A glutamate on a helix of the target, a DUF3828 domain-containing protein from Acinetobacter, stood out at this site: the starting nanobody met it with a tyrosine hydrogen bond and pressed aliphatic side chains against it. All structures and binding outcomes described here were computed, and none was measured.

Target sequence: MNFFYKSSLFATCLLISISSFSSDDLQINTIKEIYQLGKKLQQGDTLLQAYYDESLESAFHKLTVENAEDCPHMWYDSMWQSNDNEYNQKPSFTKVGQNLVRVKLAAYGNSSSKSVTYRLSCKSGVCKISDIIDINGSLKNQLVMQCQ

Starting nanobody: EVQLVESGGGVVQPGGSLRLSCAASGFTFGSSILYWYRQAAGIERELIASIPTGSRGLYVDSVKGRFTISRDNSENTMYLQMNSLRAEDTGLYYCAKLDYVSSDPDYEFGDDDYVWGQGTLVTVSS

Folding the sequences together gives this model.
Amino acid sequence: MNFFYKSSLFATCLLISISSFSSDDLQINTIKEIYQLGKKLQQGDTLLQAYYDESLESAFHKLTVENAEDCPHMWYDSMWQSNDNEYNQKPSFTKVGQNLVRVKLAAYGNSSSKSVTYRLSCKSGVCKISDIIDINGSLKNQLVMQCQ
Amino acid sequence: EVQLVESGGGVVQPGGSLRLSCAASGFTFGSSILYWYRQAAGIERELIASIPTGSRGLYVDSVKGRFTISRDNSENTMYLQMNSLRAEDTGLYYCAKLDYVSSDPDYEFGDDDYVWGQGTLVTVSS
């Protein structure tokens, strides 16, 4: 039986939960909070960049304007799987492997349902994005091999 | 118990500056995403800025270039530096943190899943 105490409003009359998150719960809740923030800010990959781990950030930093046409990330929003600034698709979240969270974006308007998978690196209760994987494959591989 | 306490609000003229602070306790500060919201009279609270676990701030368009969010993990304190203030920036400013863990992947976090401070009032008046 799991008990959750969340705030001073909830804690005054209830037992304090001492159970910690499972690694899977932490990973899903991290990606979910990111998507809720993205909808509120109407932002996609610019927001995701704030969550990149060191290796993905390093690969992204080497990107240049001269390589933009050969680099899908520059013309396509990985978070919302669109080049039309669509930020309203409803996400659902599934663990699909160790440190892998798949986001399925429900169809919206003329946009079909799509998926994107995040690889996470978690240390001391903090999860960061180490790769983004979609129909075009690994973003990190594209950045290292194709955009540099 | 998670607690957030805002300070630094006051009355300023248009074009002026204020620095808000959010003192935090009762959780691992460095591993939390933190938020600034504001509420003008008669409307719902609106998100204005967020700072993930790193140091890069995220902003709504109306405050980009004028406001800077930052955090000091050694002091368990988040800040909002507000420059070039406008009358439309008048309102009650809250810091917030998500304080709920769900094992249901379909659960959508709402305002009741956040811990809110009491707010600090910012008045921009000519």

Residues are numbered sequentially along each chain, without an antibody scheme, making that glutamate Glu33. Each trial altered the template, meaning the best design so far.

## Trial 1: Ser31Trp and Arg56Asn

Ser31Trp in CDR1 and Arg56Asn in CDR2 were together predicted to destabilize the complex. Tryptophan kept serine's contact with target Val126 and also reached Lys123 and Lys128. Asparagine, however, gave up arginine's salt bridge to target Glu57 and its packing against Gln49 and Ala50, while binder Thr53 and Tyr59 lost contacts too. Either change could have been responsible, and neither was kept.

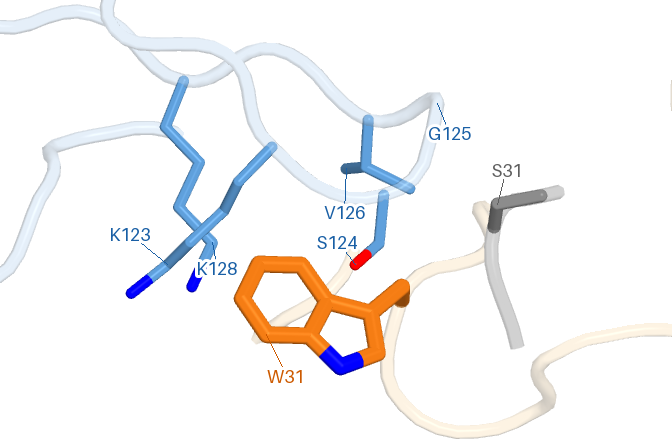
Ser31Trp beside target Lys123, Val126 and Lys128, with the old side chain gray, the new one orange and target residues blue. Only one of the repeated predictions is pictured each time, with dashes for its possible hydrogen bonds; only those that persist from model to model count as bonds in the text.

## Trial 2: Tyr107Phe

Predicted binding was weaker with Tyr107Phe in CDR3. Tyrosine had made a backbone hydrogen bond with target Lys32, whereas phenylalanine only grazed that residue. Removing the hydroxyl may have shifted the loop, and the template stayed as it was.

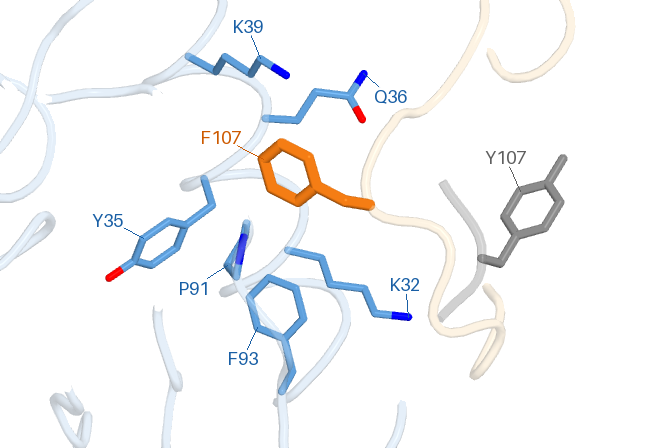
Tyr107Phe near target Lys32, Gln36 and Lys39, with the old binder superimposed on the new pose.

## Trial 3: Phe109Tyr and Val115Ile

The CDR3 pair Phe109Tyr and Val115Ile was predicted to destabilize the complex severely. Phe109 had lain against target Asn29, Lys32 and Gln36, with a backbone hydrogen bond to Gln36, while Val115 had no lasting contact. The variant could not be placed reliably on the target and was dropped. The added hydroxyl at the interface seemed the likelier cause, but the changes were not separated.

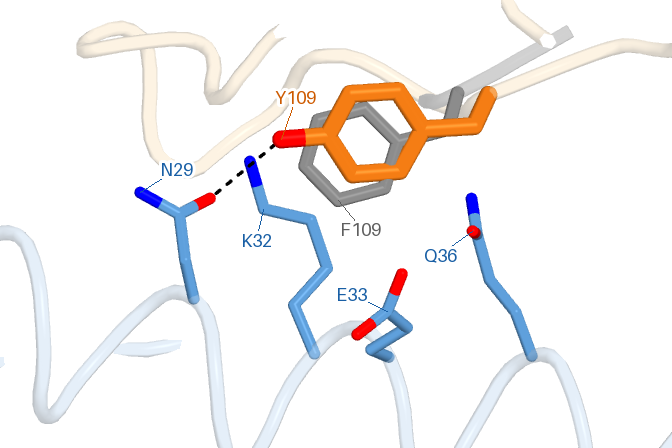
Phe109Tyr with target Asn29, Lys32, Glu33 and Gln36.

## Trial 4: Phe109Ser

Phe109Ser alone made predicted binding much weaker. Again no trustworthy pose emerged, so there were no new contacts to interpret. A small polar side chain presumably could not cover the stretch of target helix that the ring had occupied.

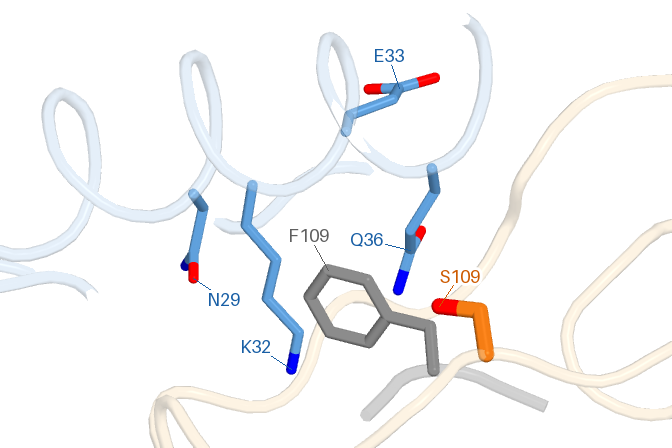
Phe109Ser beside target Asn29, Lys32, Glu33 and Gln36.

## Trial 5: Phe109Gln

With Phe109Gln, predicted binding was also far weaker, and the binder's placement remained uncertain. Glutamine reaches further than serine but lacks a broad nonpolar face, suggesting that length could not replace the ring's packing. The starting design remained the template.

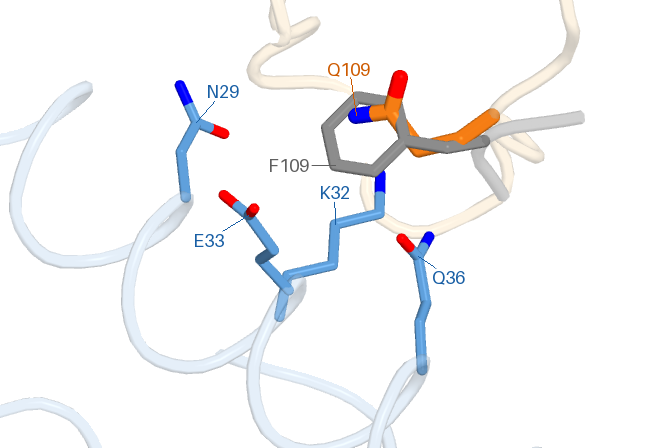
Phe109Gln alongside target Asn29, Lys32, Glu33 and Gln36.

## Trial 6: Leu98Val

Leu98Val in CDR3 was predicted to stabilize the complex and entered the template. Valine rested against target Glu33, as leucine had, so the differences lay elsewhere. Binder Tyr35 gained packing against Glu33, and Tyr100 against target Leu26 and Asn29, although Arg56 lost its salt bridge and Val101 loosened from target Phe21. The shorter side chain may have given the tyrosines room to settle.

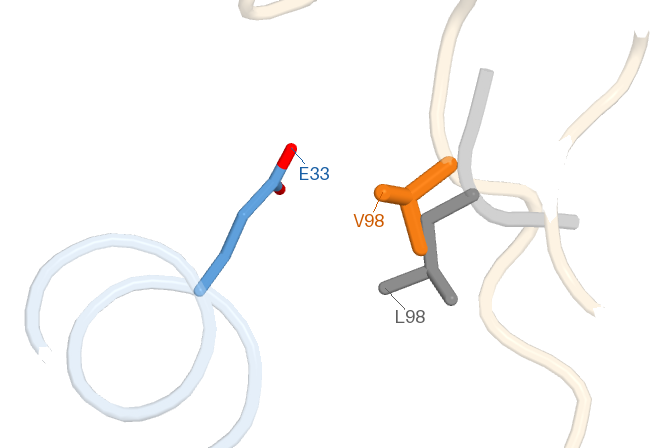
Leu98Val next to target Glu33.

## Trial 7: Val101Ile

Val101Ile in CDR3 gave weaker predicted binding than the new template and was discarded. Valine had only brushed target Phe21, while isoleucine leaned on both Phe21 and Asp25. Yet binder Tyr100 lost its contact with target Leu26 and its hydrogen bond to Glu33, and binder Tyr35 lost its Glu33 packing. The extra bulk apparently cost more nearby than it gained locally.

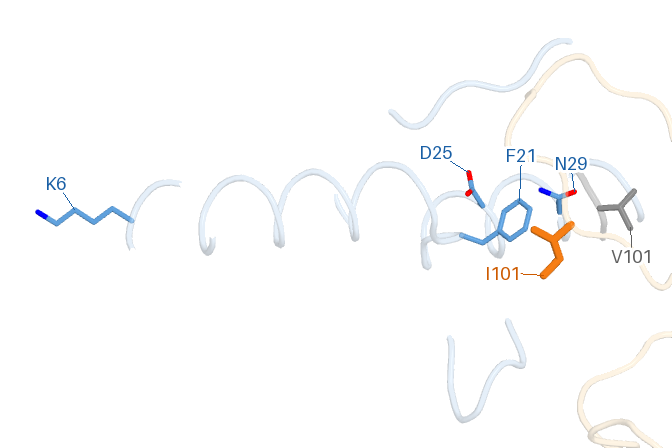
Val101Ile with target Phe21, Asp25 and Asn29.

## Trial 8: Ser103Arg

Ser103Arg, further along CDR3, was predicted to destabilize the complex. Arginine retained serine's contact with target Phe21 and added a salt bridge to Asp25, and the loop gained backbone hydrogen bonds. Meanwhile, binder Tyr100 lost its packing against target Leu26 and Asn29 and its bond to Glu33. The new charge pair probably could not repay that loss, and serine stayed.

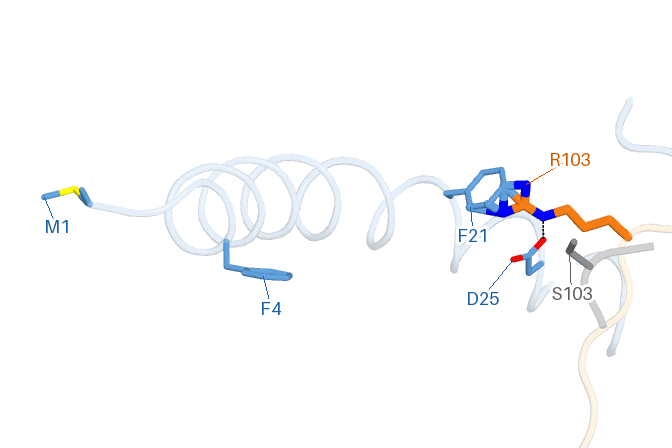
Ser103Arg near target Phe21 and Asp25.

## Trial 9: Pro105Ala

Predicted binding weakened with Pro105Ala in CDR3. Proline had contacted target Ile28 and made a backbone hydrogen bond with Lys32, whereas alanine merely skimmed Pro91 and Ser92. Binder Tyr100 and Tyr107 lost interactions as well. Because proline restricts the backbone, it may have helped hold the loop in shape, and the template kept it.

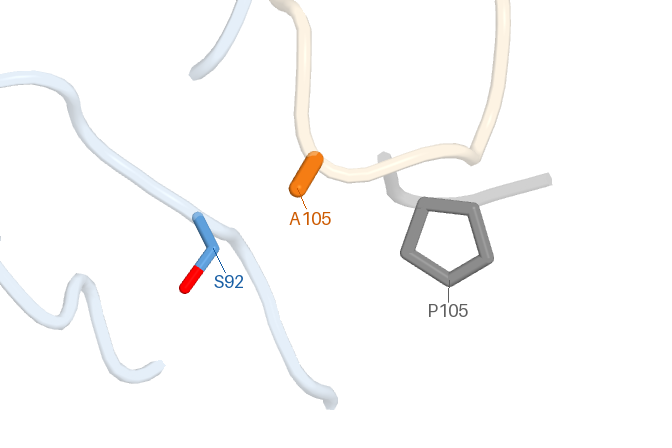
Pro105Ala near target Ser92, with the old binder overlaid on the new pose.

## Trial 10: Leu58Phe and Tyr107Phe

Leu58Phe in CDR2, combined with Tyr107Phe, made predicted binding stronger, and both changes were carried forward. Leu58 had touched target Leu47 and Ala50, and the larger ring extended across this mostly nonpolar patch to Leu41 and Thr46. Phe107 this time preserved the backbone bond with target Lys32. Binder Glu108 gained a salt bridge to target Lys39 and Tyr114 a hydrogen bond to Gln36, while binder Thr53, Arg56 and Pro105 lost interactions.

Since Tyr107Phe had been unfavorable alone, Phe58 was the more plausible source of the gain. That remained an inference, because the template had changed and Leu58Phe was never tried separately.

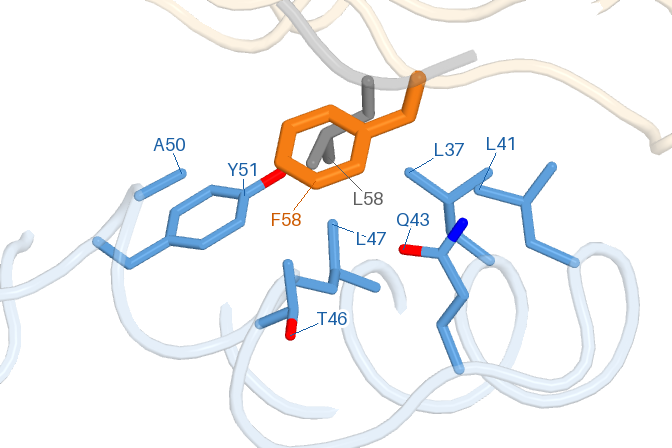
Leu58Phe among target Leu41, Thr46, Leu47 and Ala50.

## Trial 11: Phe109Ser

On this template, Phe109Ser was predicted to destabilize the complex greatly. Serine made a hydrogen bond to target Gln36 but surrendered the ring's packing along Asn29, Lys32, Glu33 and Gln36. Binder Tyr100 also lost much of its hold, suggesting that the ring helped seat other parts of CDR3.

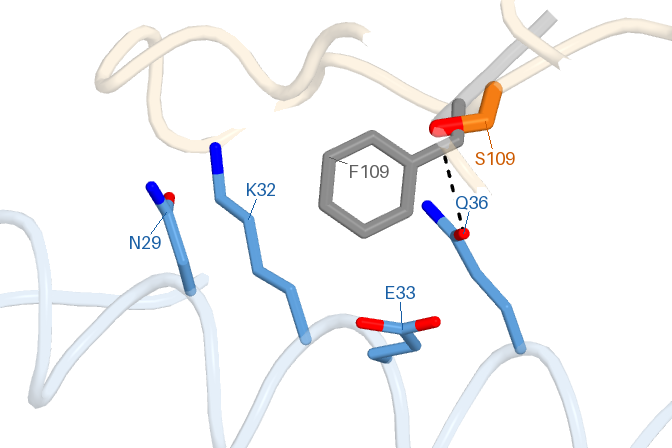
Phe109Ser with target Asn29, Lys32, Glu33 and Gln36.

## Trial 12: Phe109Gln

Phe109Gln likewise left predicted binding far weaker. Of the ring's target partners, glutamine kept only Gln36, and binder Tyr35, Tyr100 and Tyr114 all lost interactions. A flexible amide again seemed a poor substitute for a flat hydrophobic surface, so Phe109 stayed.

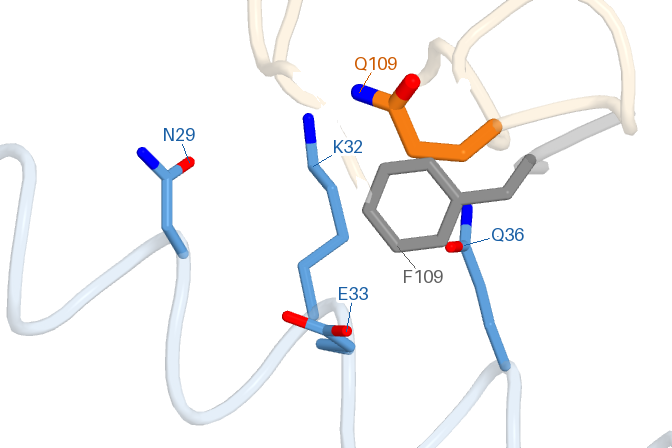
Phe109Gln near target Asn29, Lys32, Glu33 and Gln36.

## Trial 13: Ile33Thr

Predicted binding was stronger with Ile33Thr in CDR1, which joined the template. Isoleucine had sat against target Glu33 and Tyr51, whereas threonine formed a hydrogen bond to Tyr51. Binder Tyr100 additionally reached target Thr30, though the recently gained interactions of Glu108 and Tyr114 disappeared. A small hydroxyl-bearing side chain probably suited the neighboring carboxylate and phenol better than a hydrocarbon did.

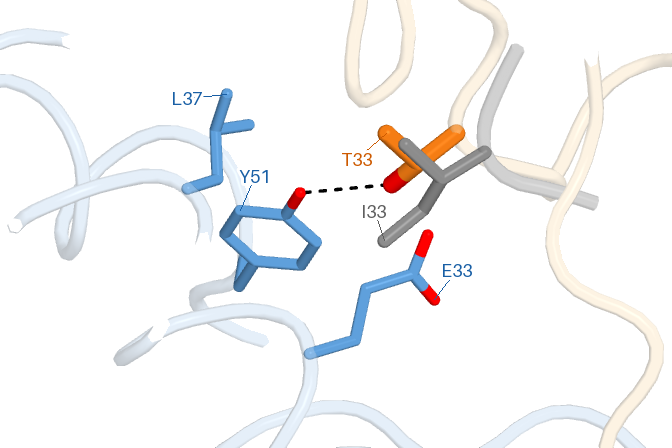
Ile33Thr with target Glu33, Leu37 and Tyr51.

## Trial 14: Tyr100His

Tyr100His in CDR3 was predicted to destabilize the complex and was not kept. Tyrosine had spanned target Phe21, Leu26, Asn29, Thr30 and Glu33, hydrogen bonding to the glutamate. Histidine made only glancing contact with Asn29, its smaller, more polar ring apparently unable to fill the space. Binder Tyr114 regained its bond to target Gln36, but that did not compensate.

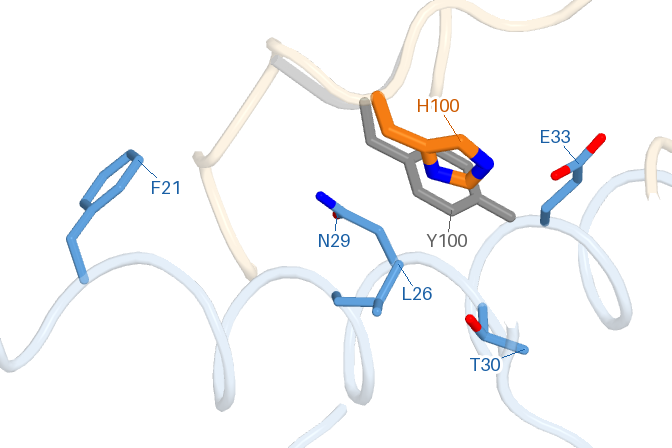
Tyr100His among target Phe21, Leu26, Asn29, Thr30 and Glu33.

## Trial 15: Arg56Ser

Arg56Ser in CDR2 left predicted binding essentially unchanged, and the template retained arginine. By then that side chain only grazed target Thr46, and serine found no steady partner, so there was probably little to lose.

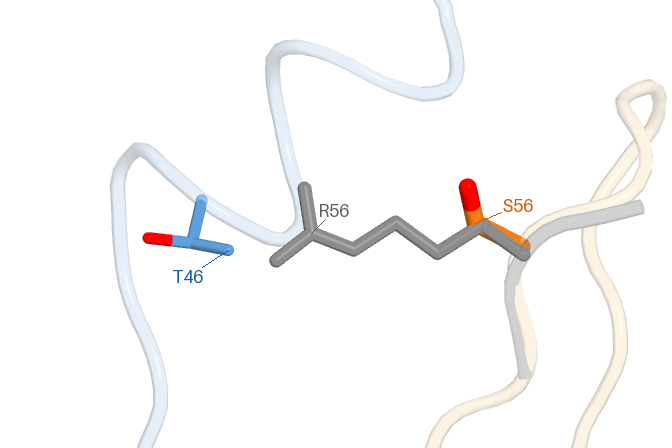
Arg56Ser near target Thr46.

## The resulting design

The best design came from trial 13 and carried Ile33Thr, Leu58Phe, Leu98Val and Tyr107Phe. Its interface was modelled with confidence, and its predicted binding was far stronger than that of the starting nanobody.

Final sequence: EVQLVESGGGVVQPGGSLRLSCAASGFTFGSSTLYWYRQAAGIERELIASIPTGSRGFYVDSVKGRFTISRDNSENTMYLQMNSLRAEDTGLYYCAKVDYVSSDPDFEFGDDDYVWGQGTLVTVSS

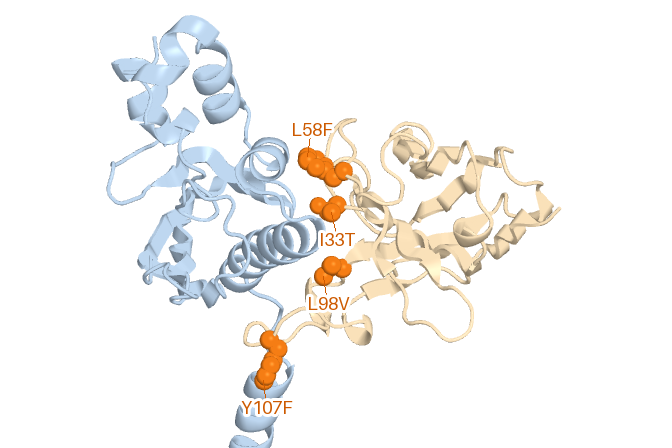
The final complex, with the target pale blue, the binder pale orange and side chains that differ from the start as orange spheres.

The predictions favored aromatic side chains laid against the target's helices: phenylalanine at binder position 109 along Asn29 to Gln36, tyrosine at 100 reaching from Phe21 and Leu26 to Glu33, and probably phenylalanine at 58 over Leu41, Leu47 and Ala50. Near target Glu33 they preferred compact residues, with valine at binder position 98 and a hydrogen-bonding threonine at 33. Binder Tyr35 and Tyr37, never varied, supplied hydrogen bonds to target Glu33 and Lys40 respectively, while Arg56 appeared dispensable in the final setting.

The predictions argued against polar replacements for binder Phe109, histidine at 100 and alanine in place of Pro105. They also disfavored the larger side chains tried at 101 and 103, whose new contacts came with a less well seated Tyr100.